This site asks a binder to cover nonpolar side chains while also accommodating the many charges around them. The target is gelsolin, cytoplasmic-like isoform X1, from Homalodisca vitripennis. An acidic stretch near the start of its sequence leads into a helix bearing leucine, valine and tyrosine. Another helix offers alanines, a tyrosine and a valine between aspartates, and nearby strands add polar side chains and backbone groups that can form hydrogen bonds. The starting design is a helical minibinder of 78 residues.

Target sequence: MENSTENSAPAQSSSGDCVIEEDPQQLEEDVKKVYKKNMTASTAPPVDPAFRVVSKTASAFLIWRIENLKVVPVPKDQYGFFYEGDSYIIYAASEYGKYIGPGMKSQEVKGRLEMHIHFWLGSATSQDESAIAAYKSVELDDYLSGSPVQHREVQGRESARFLAYFKNGIR

Starting binder sequence: MFSEDQFFNIFFKFVKQIMQIFNAEDQFKILASFANADYLEVIEILMKYKDEFSEEELKILKRLKRVAKKIEKEEKKQ

Folding the sequences together gives this model.
Amino acid sequence: MENSTENSAPAQSSSGDCVIEEDPQQLEEDVKKVYKKNMTASTAPPVDPAFRVVSKTASAFLIWRIENLKVVPVPKDQYGFFYEGDSYIIYAASEYGKYIGPGMKSQEVKGRLEMHIHFWLGSATSQDESAIAAYKSVELDDYLSGSPVQHREVQGRESARFLAYFKNGIR
Amino acid sequence: MFSEDQFFNIFFKFVKQIMQIFNAEDQFKILASFANADYLEVIEILMKYKDEFSEEELKILKRLKRVAKKIEKEEKKQ
């Protein structure tokens, strides 16, 4: 005799109640263990020449633009102007609670240096530029021994921290 | 309790260490996907190369995928 109708597909076994909670610090430590196994001893990380002005012990506020897939310093008098067709990298480091933004002077810091890297993506930037901006941001991070916090900034949706650097707003 | 900035830092640093495994087209797609915060796309590209990963790297990748799915799920609730 004929078989019954087709069997229903097995239901997914995802109950939604059985969730493994990841601890950010533990995951970061485990990723670092993989780094340690894969690294050679005493290698200084290569870094784009544009980043060699960055001091590991001094406060700074520096902006670079991606031009022809290269990291190019932005002139100081153009700080705060961000073109929608471009991608930028911003390094901001200071003592906690101290002013940081355009016009600050770099100074040696004896205490803890709070470091932030932002990569800013214009609404009309190319995929090539955005990809290079992301890559070079991590390259700078590695140069600074992983100390900075990375921030992804998108035109029109910038973080409050990023916007606070520019007293008169960004252009 | 992952912020997106914490996850981005962890995930991108993991992938950067093994970037040499990927062909040039996939390296570009990975970087562009990170720039767009499309972490599940990054995972999908990495899975094409699963035979190149150590057992430890595969375990890390599974954990990264789990977090990436949670981040996407939280975004849908908004």
């Amino acid at each position: 005799m004929e078989n019954s109708t087709e069997n229903s597909a097995p239901a997914q076994s995802s109950s939604g109640d059985c969730v493994i909670e990841e601890d950010p610090q533990q995951l970061e430590e485990d990723v670092k263990k993989v780094y340690k196994k894969n690294m050679t001893a005493s290698t200084a990380p290569p870094v784009d020449p544009a980043f060699r002005v960055v001091s590991k012990t001094a406060s700074a506020f520096l902006i670079w633009r991606i031009e022809n897939l290269k990291v190019v310093p932005v002139p100081k008098d153009q700080y705060g102007f961000f073109y929608e067709g471009d991608s930028y990298i911003i390094y901001a480091a200071s003592e906690y609670g101290k002013y940081i933004g355009p016009g600050m002077k770099s100074q040696e810091v004896k205490g803890r240096l709070e470091m932030h890297i932002h990569f800013w993506l214009g609404s009309a930037t190319s995929q090539d530029e955005s990809a290079i901006a992301a890559y070079k941001s991590v390259e700078l991070d590695d140069y600074l021994s992983g100390s900075p916090v990375q921030h992804r900034e998108v035109q029109g949706r910038e973080s409050a921290r990023f916007l606070a650097y520019f007293k008169n707003g960004i252009r | 309790m992952f912020s997106e900035d914490q996850f981005f830092n962890i995930f991108f640093k993991f992938v950067k260490q093994i970037m040499q495994i990927f062909n040039a087209e996939d390296q570009f797609k990975i970087l562009a996907s990170f720039a767009n915060a499309d972490y599940l796309e990054v995972i999908e590209i990495l899975m094409k190369y699963k035979d190149e990963f150590s057992e430890e790297e595969l375990k890390i990748l599974k954990r990264l995928k789990r977090v990436a799915k949670k981040i996407e799920k939280e975004e849908k609730k908004q």

Every structure and every binding outcome described here is computed, not measured. Each variant is made from, and compared with, the best design so far, called the baseline.

The predicted grip of the p.Phe2Tyr+p.Lys13Glu variant on the target neither tightens nor loosens. In the binder's opening loop, Tyr2 lies against target Glu22, Pro24 and Leu27 as phenylalanine does, but leaves Asp23. Reversing the charge at position 13 in helix 1 removes a salt bridge to target Asp141, while binder Glu4 gains one to target Arg152. These changes may offset each other, and neither swap is kept.

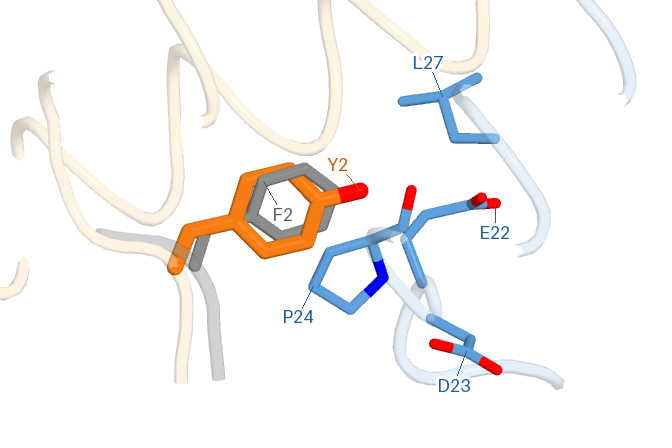
The p.Phe2Tyr swap beside target Glu22, Asp23, Pro24 and Leu27, with the old binder laid onto the new pose, the old side chain gray, the new one orange and target residues blue. Only one of the repeated predictions is pictured each time, with dashes for its possible hydrogen bonds; the discussion ignores those that don't recur across predictions.

My guess from the modelling is that p.Lys62Arg leaves binding unchanged. Neither side chain makes a lasting contact with the target from this position in helix 4, and the positive charge is preserved. The baseline keeps Lys62.

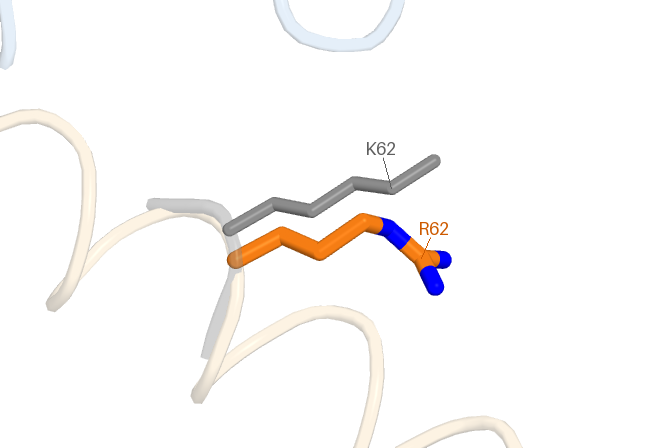
The p.Lys62Arg swap, with no target residue near enough to be drawn.

With p.Phe28Ile, the modelled binder appears to bind the target just as tightly. Phe28 in helix 2 rests against target Gln127 and Asp128, whereas the smaller isoleucine only grazes Asp128 and Ala131. An aromatic ring probably gains little from such polar partners, which would explain why it can be spared. The swap is not adopted.

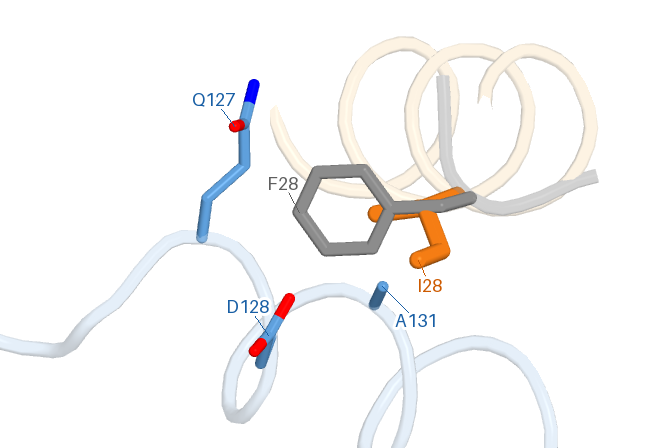
The p.Phe28Ile swap with target Gln127, Asp128 and Ala131.

Going by the prediction, p.Asp5Gln probably makes no difference to binding. Asp5 in helix 1 forms a hydrogen bond to target His151. The longer glutamine gives this up and merely brushes the target from Gln150 to Glu153, so that bond seems dispensable here. Asp5 stays in the baseline.

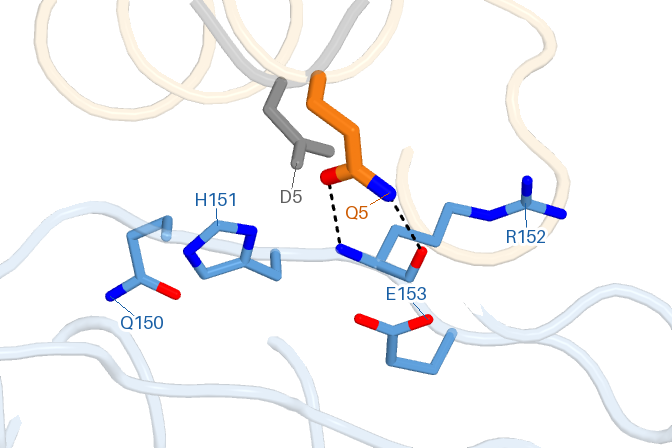
The p.Asp5Gln swap with target Gln150, His151, Arg152 and Glu153.

With p.Gln17Ala, computed binding comes out stronger than for the baseline. Gln17 in helix 1 touches target Tyr35, but alanine sits against both Val34 and Tyr35, with a backbone hydrogen bond to target Asn38. A small, helix-favoring side chain plausibly lets the binder and target helices settle closer. Elsewhere, binder Asn9, Phe12 and Lys13 pick up target Val149, Gln150 and Val31 respectively, while some contact with target Tyr135 and Gln127 is lost. This variant becomes the baseline.

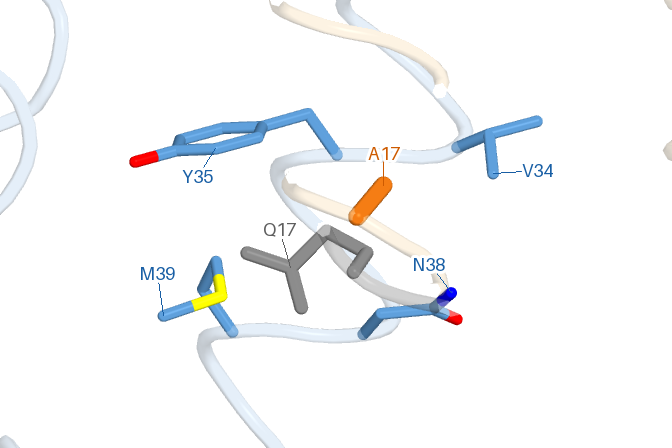
The p.Gln17Ala swap with target Val34, Tyr35, Asn38 and Met39.

The grip of the p.Ala37Gln+p.Arg63Asn variant on the target is predicted to loosen. Gln37, in the loop after helix 2, keeps alanine's contact with target Arg152 and adds a hydrogen bond to it. In helix 4, however, Arg63 forms salt bridges to target Glu22 and Asp30, and the short, neutral asparagine retains only the contact with Leu27. Binder Arg66 also loses its bridge to target Glu22. Lost charge pairing along this acidic stretch is the likeliest cause, although neither swap is tested alone. Both are discarded.

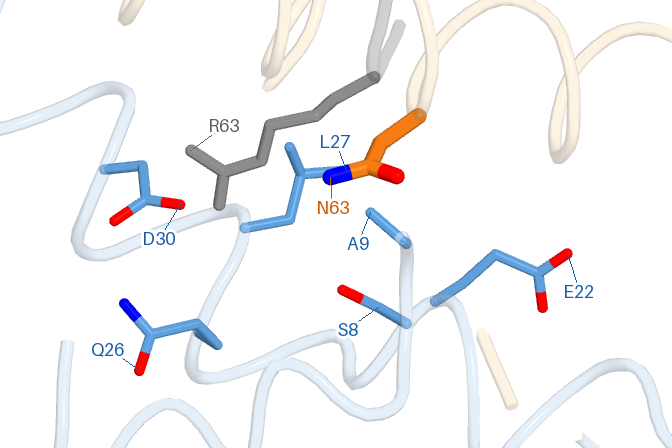
The p.Arg63Asn swap among target residues including Glu22, Gln26, Leu27 and Asp30.

My reading of the prediction is that p.Glu56Lys+p.Glu57Ala leaves binding unchanged. In helix 4, Glu56 leans on target Val34 and Glu57 forms a hydrogen bond to target Asn38. After the swaps, Lys56 just skims target Lys33 and Ala57 has no consistent partner. Binder Lys13 meanwhile trades its contact with target Val31 for a salt bridge to Asp141 and a hydrogen bond to the Pro148 backbone, which may compensate. The baseline retains both glutamates.

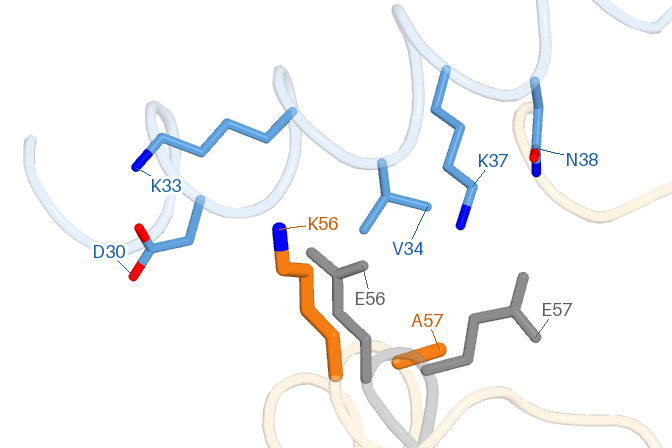
The p.Glu56Lys+p.Glu57Ala swaps with target Asp30, Lys33, Val34, Lys37 and Asn38.

With p.Gln6Leu, the binder is expected to hold the target just as tightly. Old and new side chains both reach target Pro24 from helix 1. Leucine is more hydrophobic but finds no additional partner, and it is not carried forward.

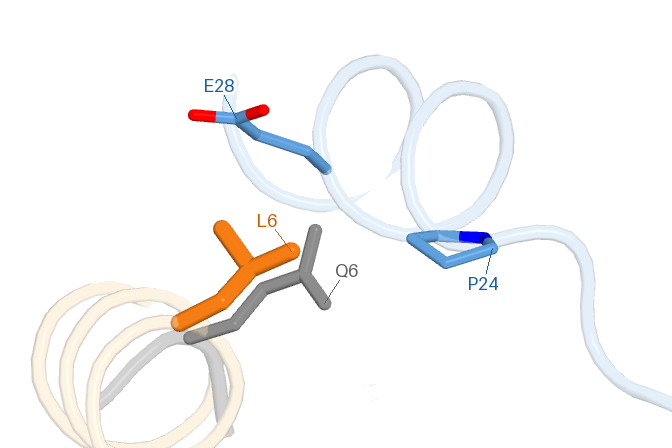
The p.Gln6Leu swap with target Pro24 and Glu28.

The p.Ile60Leu swap probably makes no difference to binding, as modelled. Either isomer in helix 4 lies against target Asp30, Val31 and Val34, suggesting that this patch accepts an aliphatic side chain of this size wherever it branches. The baseline keeps Ile60.

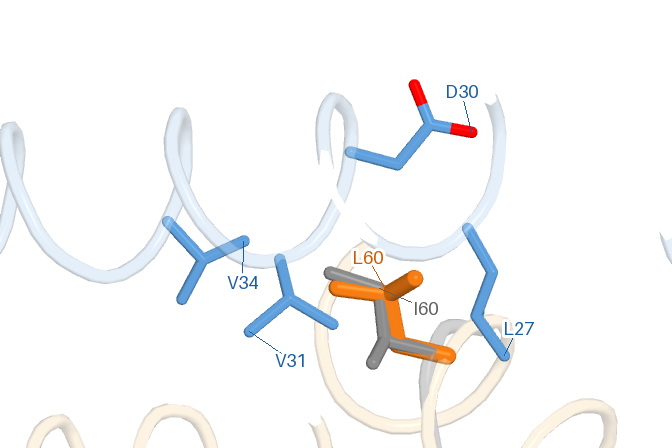
The p.Ile60Leu swap with target Leu27, Asp30, Val31 and Val34.

With p.Asp5Asn+p.Leu31Phe, predicted binding comes out stronger than for the baseline. Binder Asn5 keeps the hydrogen bond to target His151 and adds one to the backbone of Gln150. Its amide can donate a hydrogen bond, unlike charged aspartate, and its reach may suit the strand better than that of glutamine. In helix 2, Leu31 covers target Ala134 and Tyr135, and the broader phenylalanine extends that coverage to Ala131 and Val138. Binder Gln6 and Asn9 lose touch with target Pro24 and Val149 respectively. Either swap or both could account for the gain, and they enter the baseline together.

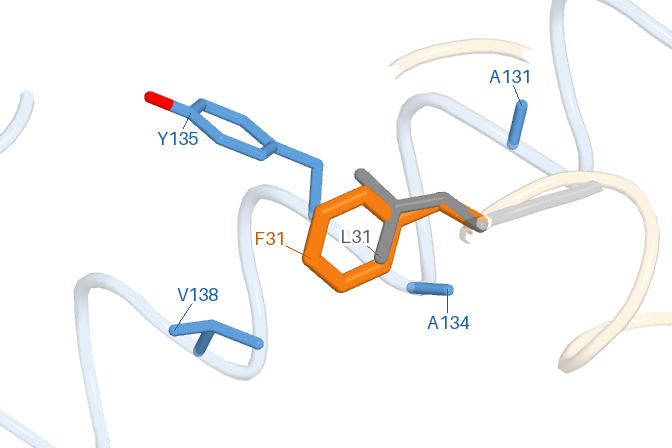
The p.Leu31Phe swap with target Ala131, Ala134, Tyr135 and Val138.

The computed grip of the p.Ala35Leu+p.Ile60Leu variant on the target loosens sharply. Ala35 in helix 2 sits against target Ser130 and has a backbone hydrogen bond to Arg152. Leucine preserves both and also reaches target Phe119 and Leu121, but binder Asn5 loses its bond to the target's Gln150 backbone. Binder Leu60 has the same partners as isoleucine and is neutral by itself on the earlier baseline, so suspicion falls on position 35. Extra bulk there may wedge the binder away from the strand, though the contacts alone do not explain so large a loss. Neither swap is kept.

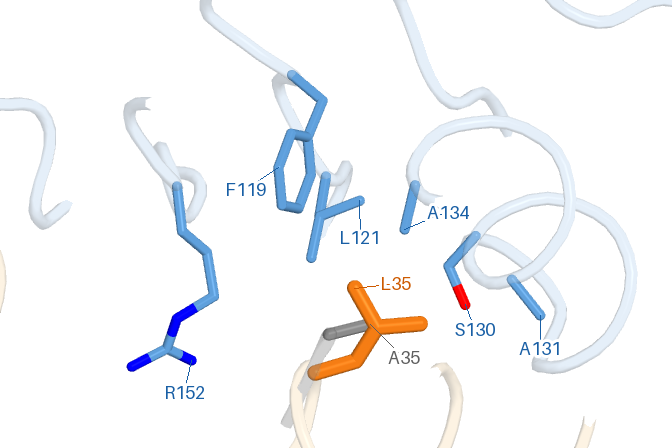
The p.Ala35Leu swap among target residues including Phe119, Leu121, Ser130 and Arg152.

My guess, based on the computed result, is that p.Phe12Leu strengthens binding. Both side chains contact target Val138 and Gln150 from helix 1, so the contacts do not explain the improvement. One possibility is that the smaller leucine fits more easily now that binder Phe31 also reaches target Val138. Leu12 joins the baseline.

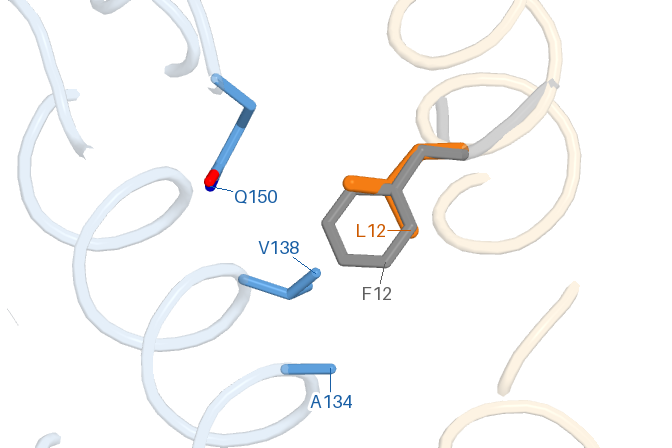
The p.Phe12Leu swap with target Ala134, Val138 and Gln150.

With p.Arg66Lys, the binder appears in the prediction to bind just as tightly. Arg66 in helix 4 touches target Ile20 and forms a salt bridge to Glu22, and lysine sustains neither despite having the same charge. The loss may be cheap because binder Arg63 also pairs with target Glu22. The baseline is unchanged.

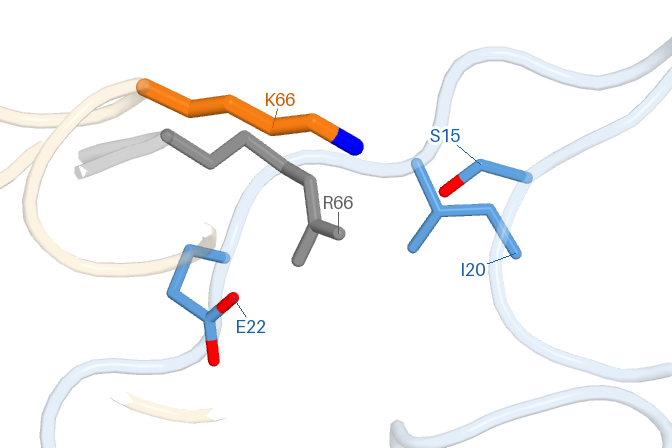
The p.Arg66Lys swap with target Ser15, Ile20 and Glu22.

As modelled, p.Asn36Tyr+p.Arg66Ile probably makes no difference to binding. At the end of helix 2, Asn36 hardly reaches target Arg152, whereas tyrosine settles against Leu121 and Ser130. Binder Ile66 gives up arginine's contacts with target Ile20 and Glu22. A gain could be cancelling a loss, but lysine sheds the same contacts without penalty, so the tyrosine may simply add little. Both swaps are set aside.

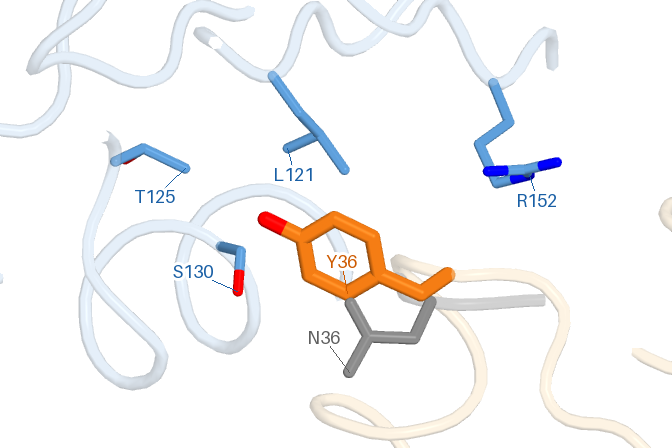
The p.Asn36Tyr swap with target Leu121, Thr125, Ser130 and Arg152.

With p.Phe2Glu, predicted binding comes out about equal to the baseline. The binder's ring lies across target Glu22, Pro24 and Leu27, while glutamate finds no stable partner in this acidic region. Contacts from a loop so near the chain end may be too mobile to contribute much, which also fits the neutral tyrosine variant. Phe2 remains.

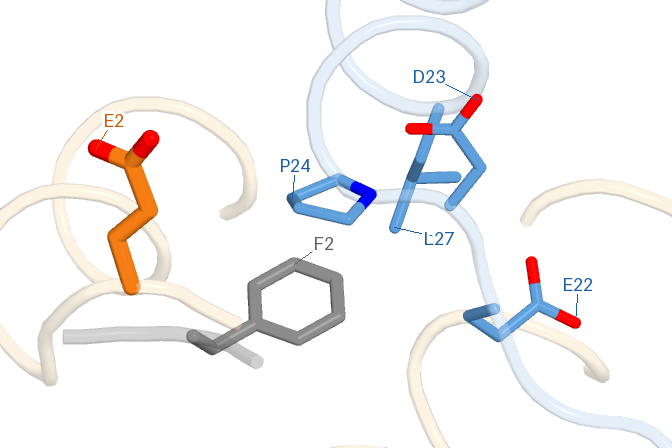
The p.Phe2Glu swap with target Glu22, Asp23, Pro24 and Leu27.

The modelled grip of the p.Arg63Lys variant neither tightens nor loosens. Binder Lys63 lets go of target Glu22 but keeps the contact with Leu27 and the salt bridge to Asp30. Set beside the variant carrying asparagine here, this suggests that a positive charge within reach of target Asp30 is useful, although that variant also alters binder position 37. The baseline keeps Arg63.

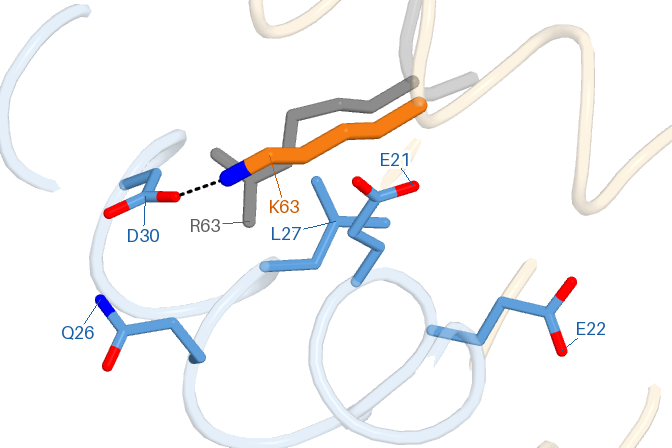
The p.Arg63Lys swap with target Glu21, Glu22, Gln26, Leu27 and Asp30.

I take the prediction for p.Arg66Met to mean that binding is unchanged. Methionine is long but uncharged, and it replaces arginine's salt bridge to target Glu22 with a glancing contact while losing Ile20. As with lysine and isoleucine, the binder seems to depend little on these interactions. The swap is not retained.

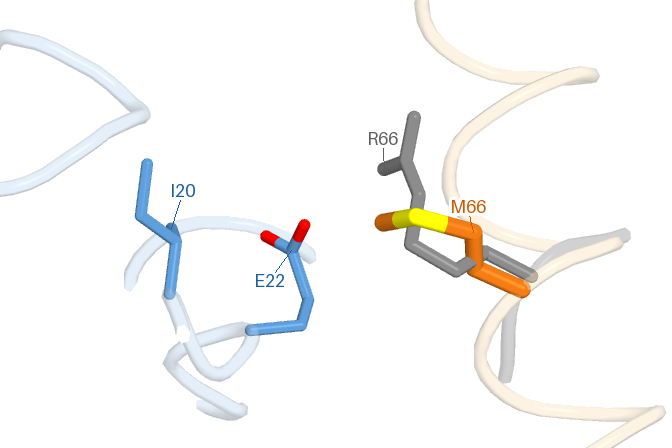
The p.Arg66Met swap with target Ile20 and Glu22.

With p.Phe31Trp, the binder is predicted to bind the target just as tightly. Tryptophan still covers target Ala131, Tyr135 and Val138 but loses Ala134. This face of the target helix apparently has room for the larger ring without rewarding it, and Phe31 stays.

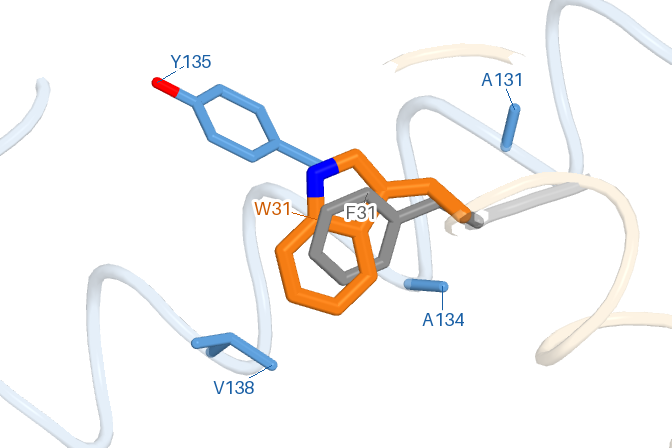
The p.Phe31Trp swap with target Ala131, Ala134, Tyr135 and Val138.

The best design overall carries p.Asp5Asn+p.Phe12Leu+p.Gln17Ala+p.Leu31Phe. Its predicted binding is far better than that of the starting design, and its interface is modelled with confidence.

Final binder sequence: MFSENQFFNIFLKFVKAIMQIFNAEDQFKIFASFANADYLEVIEILMKYKDEFSEEELKILKRLKRVAKKIEKEEKKQ

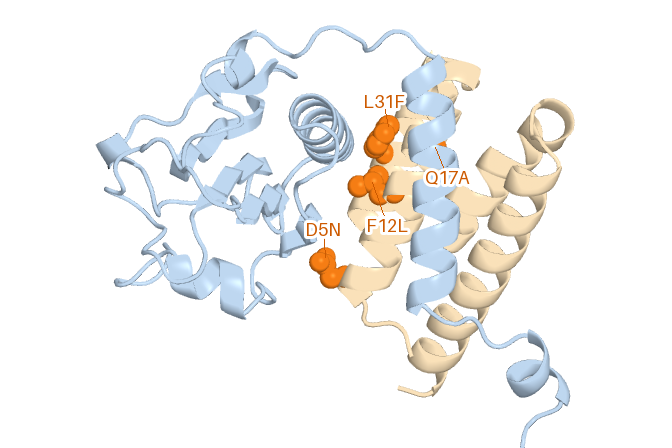
The whole final complex, with the target pale blue, the binder pale orange and the side chains that differ from the start shown as orange spheres.

The predictions favor a binder whose side chains are sized to the nonpolar faces of the target helices. Binder position 17 does better with alanine than glutamine against target Val34 and Tyr35. Position 12 does better with leucine than phenylalanine against target Val138 and Gln150, at least when binder Phe31 is present. These are the best-supported preferences, because each comes from a single swap. Phenylalanine at binder position 31, over target Ala131, Ala134, Tyr135 and Val138, is favored jointly with asparagine at position 5, which bonds to the target strand at Gln150 and His151. Tryptophan serves about equally at 31, as does either isoleucine or leucine at 60.

Around these contacts, the predictions favor keeping arginine or lysine at binder position 63, facing target Asp30. Binder Phe8 against target Phe119, binder Ile10 and Phe14 against target Val31, and binder Lys16 paired with target Asp141 and Asp142 also belong to the modelled interface, though no variant tests them. Binder positions 2, 6, 28, 62 and 66 tolerate the swaps tried without benefiting from them.

The changes to avoid, both inferred from paired swaps, are a short neutral side chain at binder position 63 and, above all, added bulk at position 35. There the predictions favor keeping alanine beside target Ser130 and Arg152, even though leucine touches more of the target.